The surface this binder covers is mostly a hydrophobic helical stretch, flanked by charged side chains, near the N-terminus of a DinB family protein from a Chloroflexota bacterium.

The target sequence is: MGLKRKITEFVAGLFLERPTQDKSYAELAQQLEEAGQSIEARLSERKYTEFNHRVLTHIIGIECWGQSRLRVFLGDPFVQDEYNGYRPARDVPWDELVGQFASTRSETISLARGLNSASVAPDKTVLHNQLGSLSARAWLRYLQTHASREIMQVR

The starting design, a three-helix minibinder of 86 residues, is: DFFFYLLDEFARTDPELRRLKRRFRRRLRRYERAEERFEEVAAEDPDEDSEEYQEAERRLEREEEKALRLAEYAAFVLARRAERQQ

Predicted complex (target, then binder):
Amino acid sequence: MGLKRKITEFVAGLFLERPTQDKSYAELAQQLEEAGQSIEARLSERKYTEFNHRVLTHIIGIECWGQSRLRVFLGDPFVQDEYNGYRPARDVPWDELVGQFASTRSETISLARGLNSASVAPDKTVLHNQLGSLSARAWLRYLQTHASREIMQVR
Amino acid sequence: DFFFYLLDEFARTDPELRRLKRRFRRRLRRYERAEERFEEVAAEDPDEDSEEYQEAERRLEREEEKALRLAEYAAFVLARRAERQQ
């Protein structure tokens, strides 16, 4: 219960819940698509480095892990796990990894549309290992902003 | 931690957030000392009705509130900076 947890809950509310309260799942899906296109454009201009590879596998790992949490809103059982188990292997070639990001983001967008079709209740939450229980809208914003921030490390 | 990561990143180029980062770290140390004091008092005299116990508890609650409010203010400043950089 300490101070750190209270700060974490406040920050999640301010950065993730409040900015998405008045947005539909369809709007958030559109934002994911636009952010994904920007990320793909940046990736197309960059070459393999060991560092770039590590950044991109981290992004994909987080997003795939986030997809499993989004599926809980749609009826899947919750599994207490973490993103590292979803991270692509170190020997996946760079060109293939770039394609994996595109397909990963496409699946995230499909899940966002599925949340829209299912009319998932705005007060339903699923646990984030670091940020606490998040609404589905907050999860979508988390995945978008995480990838968009991390991709700036790719040089 | 996410909050500290963002605060550190923006503080590199934003003087207001740099000052808030320093203020928050000082406030956090005060909170930590109040927590240690309360734990010492509770271990030595677990009587929740005693003056010493209640005073230590009130001080811890006050320091927690101050630290939380400063973190909240810093988070609001961070949010506004992020919106302007669109």

All structures and binding effects described here are computed predictions, not measurements. Each set of edits is made on, and compared with, the best design so far.

What does L68->F/A75->E do in the binder's third helix?

It gives a predicted loss. Beforehand, L68 rests against target K6 and I7, and A75 against target F10; afterwards, the binder cannot be placed reliably. Added bulk or a charge beside an aromatic ring could be responsible.

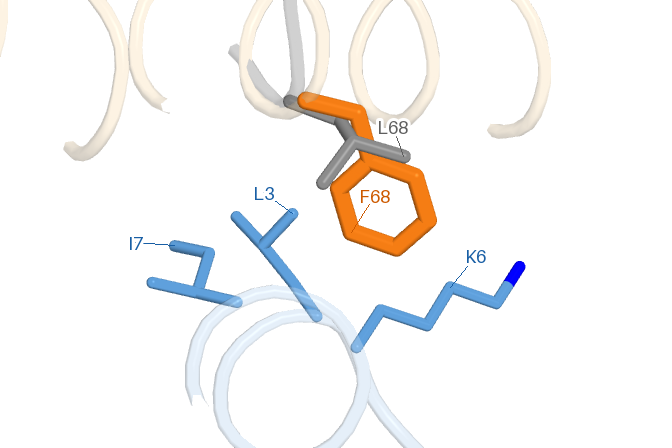
L68->F overlaid on the earlier pose, with the old side chain gray, the new one orange, and target L3, K6 and I7 blue. Dashes in these pictures mark polar contacts in a single prediction; only those that persist from model to model count as bonds in the text.

How does L68->I/A71->P fare in the same helix?

This design is a poorer predicted binder. Both original residues touch target I7, and no dependable pose emerges with their replacements. Proline may disrupt the helix, though its effect is not isolated.

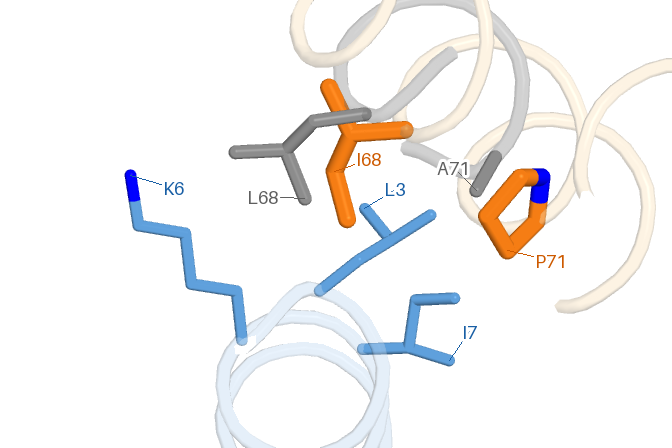
L68->I/A71->P beside target L3, K6 and I7.

What follows from F2->Q/E64->P/A79->G, spanning the first and third helices?

The modelled interface deteriorates. Originally F2 meets target V11, L131 and R149, E64 forms a salt bridge with target K6, and A79 touches target L14. The new pose is uncertain, perhaps because glutamine is polar while proline and glycine destabilize helices.

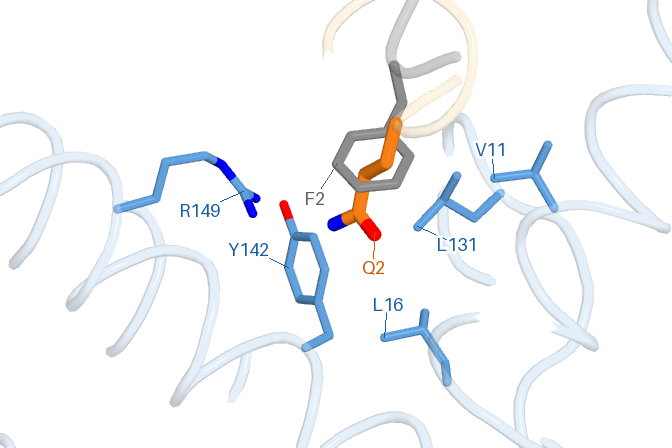
F2->Q overlaid on the earlier pose, near target V11, L131 and R149.

What about F24->L/A71->Y, in the second and third helices?

The pair is predicted to diminish binding. F24 and A71 both lie against target I7, and the edited binder finds no convincing placement. Tyrosine may crowd that spot, or leucine may leave a gap.

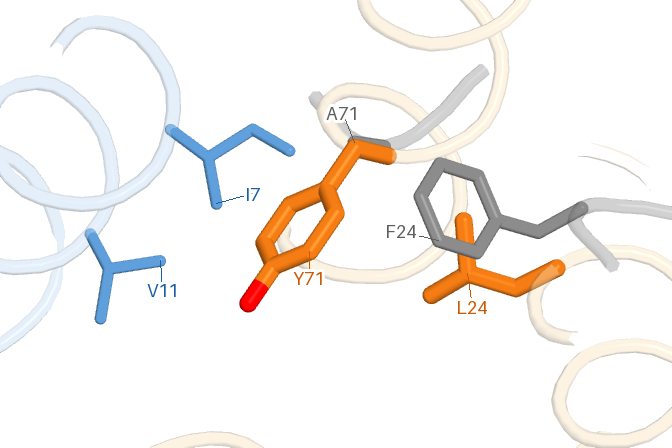
F24->L/A71->Y near target I7 and V11.

How does the third helix take E72->K/A75->S/A79->F?

The result is a predicted gain, and all three edits are kept. K72 and S75 contact target F10, as their predecessors do. Where A79 reaches only target L14, F79 also reaches target F15 and P19. This broader hydrophobic coverage plausibly helps, although the edits share the credit.

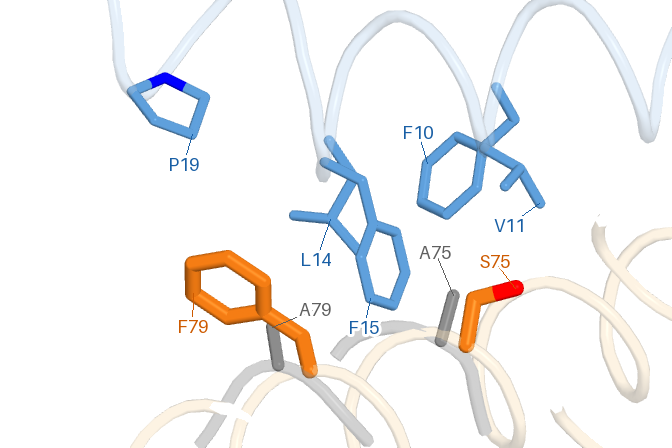
A75->S/A79->F with target F10, L14, F15 and P19.

What happens with L60->F/L68->I, also in the third helix?

Predicted binding diminishes. Binder position 60 has no lasting target contact either way. I68 keeps target K6 but trades I7 for L3, while binder E64 loses target L3. Isoleucine's branch near the backbone may fit less well here.

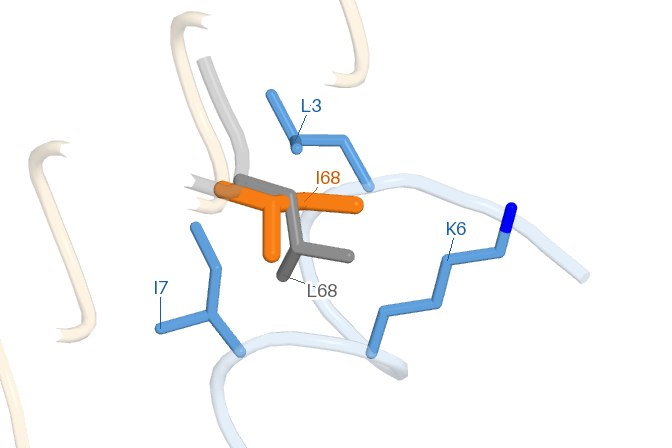
L68->I among target L3, K6 and I7.

Where does F3->M/E64->A/A71->V lead?

It leads to a large predicted loss, with no trustworthy pose. Before the edits, first-helix F3 covers target I7 and V11, E64 touches target L3 and pairs with target K6, and A71 meets target I7. Removing the salt bridge while reshaping the hydrophobic contacts may be too disruptive.

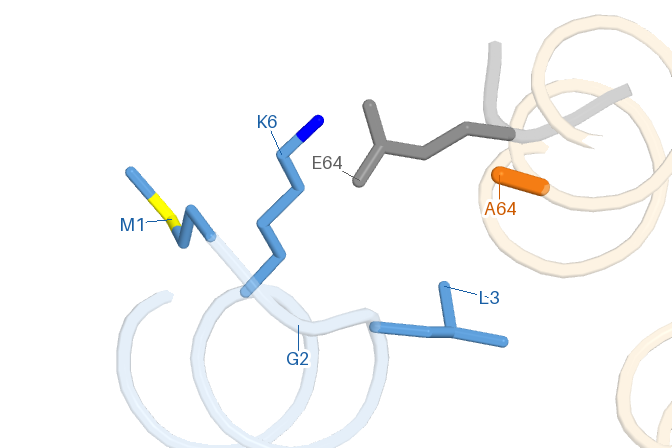
E64->A near target M1, G2, L3 and K6.

What comes of F2->W/L68->M?

Predicted binding is about unchanged, so neither edit is kept. W2 retains target V11 and F15, giving up R149 for L16, L131 and Y142. M68 adds target L3 and F10, while binder E64 loses target L3. Wider contact alone brings no evident benefit.

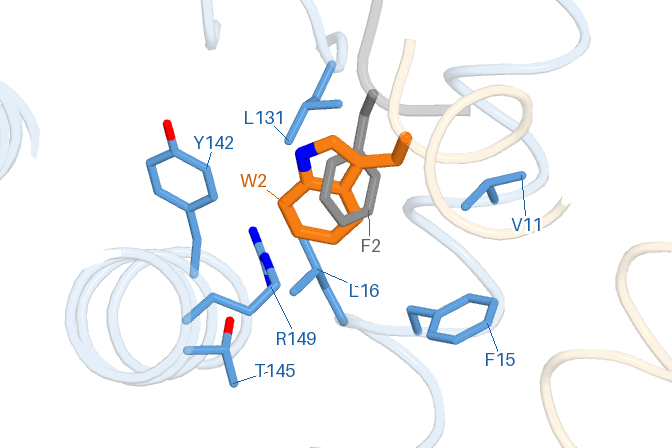
F2->W with target V11, F15, L16, L131 and Y142.

How does F2->Y/A71->Q compare?

It makes a poorer predicted binder. Y2 holds target V11 and F15 but loses R149. Q71 still touches target I7, yet binder F24 and L68 no longer do, suggesting that the longer side chain pushes its neighbors away.

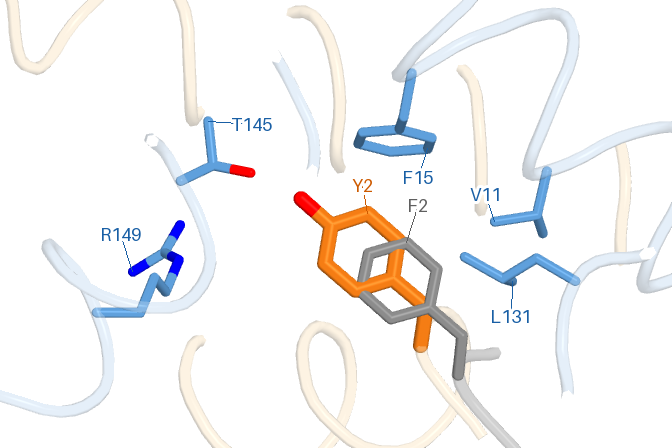
F2->Y beside target V11, F15 and R149.

What is the effect of L68->E/L78->Y in the third helix?

The modelled interface deteriorates sharply. L68 normally lies against target K6 and I7, and L78 grazes target F15; their replacements leave the pose unresolved. Burying glutamate beside target I7 could be costly despite the nearby lysine, though the tyrosine may also contribute.

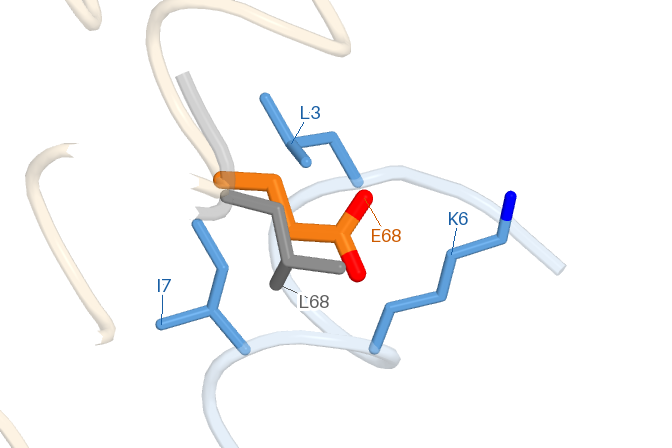
L68->E next to target L3, K6 and I7.

And R12->K/A82->E, in the first and third helices?

These edits are predicted to boost binding, and both carry forward. Binder position 12 makes no steady contact before or after. Whereas A82 only brushes target F15, E82 settles against it and forms a salt bridge with target R149. That charge pairing is the likeliest explanation, though it is not tested alone.

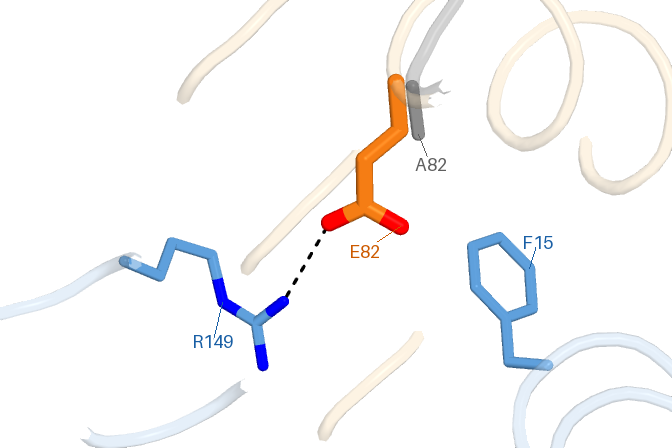
A82->E with target F15 and R149.

What changes with D1->A/Y5->L/L78->I?

Predicted binding stays roughly level, and the edits are dropped. In the binder's opening loop, A1 gives up faint contacts with target K4 and T8. First-helix L5 likewise sheds those with target R149, E150 and Q153, while I78 engages target F15 more fully. These changes may be minor or may cancel.

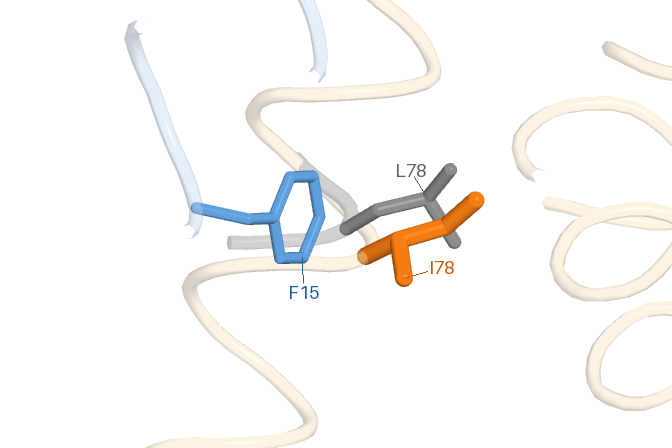
L78->I beside target F15.

How does F2->M/L78->M turn out?

The modelled interface improves, and both methionines stay. M2 keeps target V11 and F15 and exchanges R149 for L16 and L131, while M78, like the leucine, only skims target F15. A flexible chain at binder position 2 may suit this hydrophobic patch, but a contribution from M78 cannot be excluded.

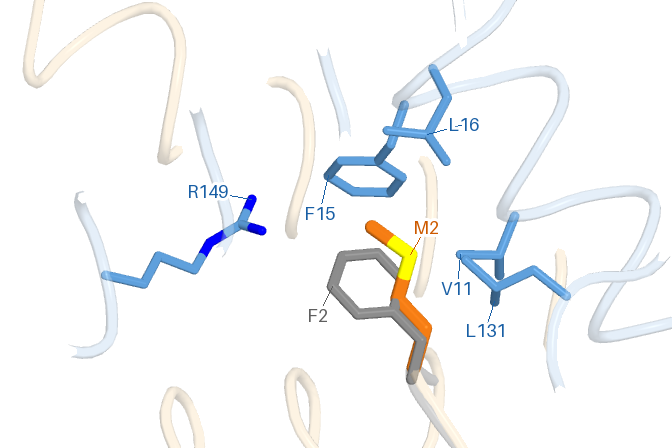
F2->M among target V11, F15, L16, L131 and R149.

What does D1->E/M2->I/Y31->Q bring?

It brings a predicted loss. E1 keeps light contact with target K4, T8 and Q130, and second-helix Q31 still meets target L3. However, I2 retains only target V11, and binder E64 loses target L3 and K6, salt bridge included. Isoleucine may lack methionine's reach, though any of the edits could shift the binder.

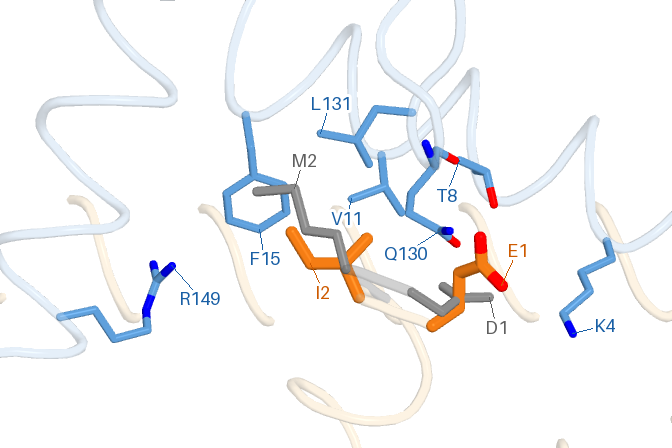
D1->E/M2->I near target K4, T8, V11, F15 and L131.

What results from E63->K/F76->R in the third helix?

This design is a better predicted binder, and both edits are kept. Binder position 63 has no stable contact in either form. R76 only grazes target F10 and L14, which F76 covers, while binder F79 regains contact with target P19. The contacts do not clearly explain the gain.

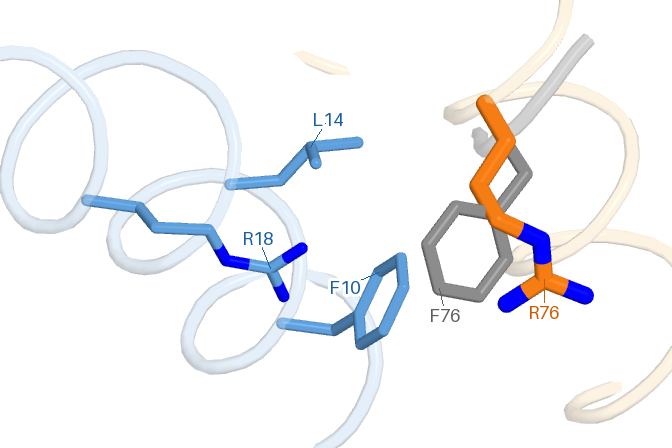
F76->R beside target F10, L14 and R18.

The best design overall, a far better predicted binder than the start and one with a confidently modelled interface, carries F2->M/R12->K/E63->K/E72->K/A75->S/F76->R/L78->M/A79->F/A82->E.

Its sequence is: DMFFYLLDEFAKTDPELRRLKRRFRRRLRRYERAEERFEEVAAEDPDEDSEEYQEAERRLERKEEKALRLAKYASRVMFRREERQQ

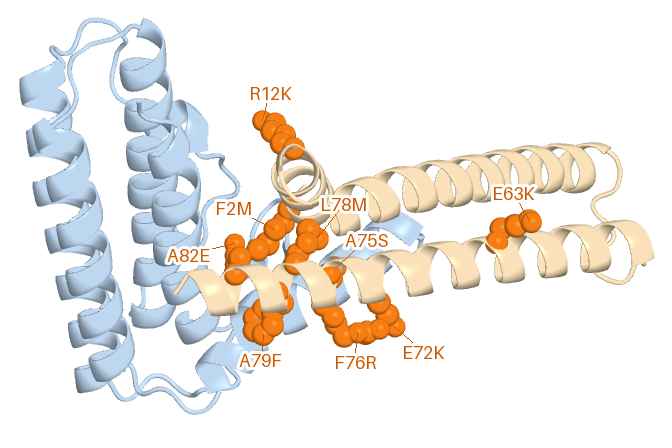
The final complex, with the target pale blue, the binder pale orange, and side chains that differ from the start as orange spheres.

What, then, does this target want from a binder?

The predictions favor hydrophobic coverage of its N-terminal helical stretch. Binder F3, F24, L68 and a small A71 surround target I7, while binder Y31 and A67 cover target L3. Flexible methionine at binder position 2 suits target V11, F15 and L131, and phenylalanine at 79 spans target L14, F15 and P19. Binder K72 and S75 are accepted beside target F10, and glutamates at binder positions 64 and 82 pair with target K6 and R149.

The predictions disfavor replacing binder A71 with anything larger, removing E64, or putting proline in the third helix. They also disfavor isoleucine, phenylalanine or glutamate at binder position 68, and glutamine, tyrosine or isoleucine at position 2. Because every design combines edits, these preferences for individual positions remain inferences.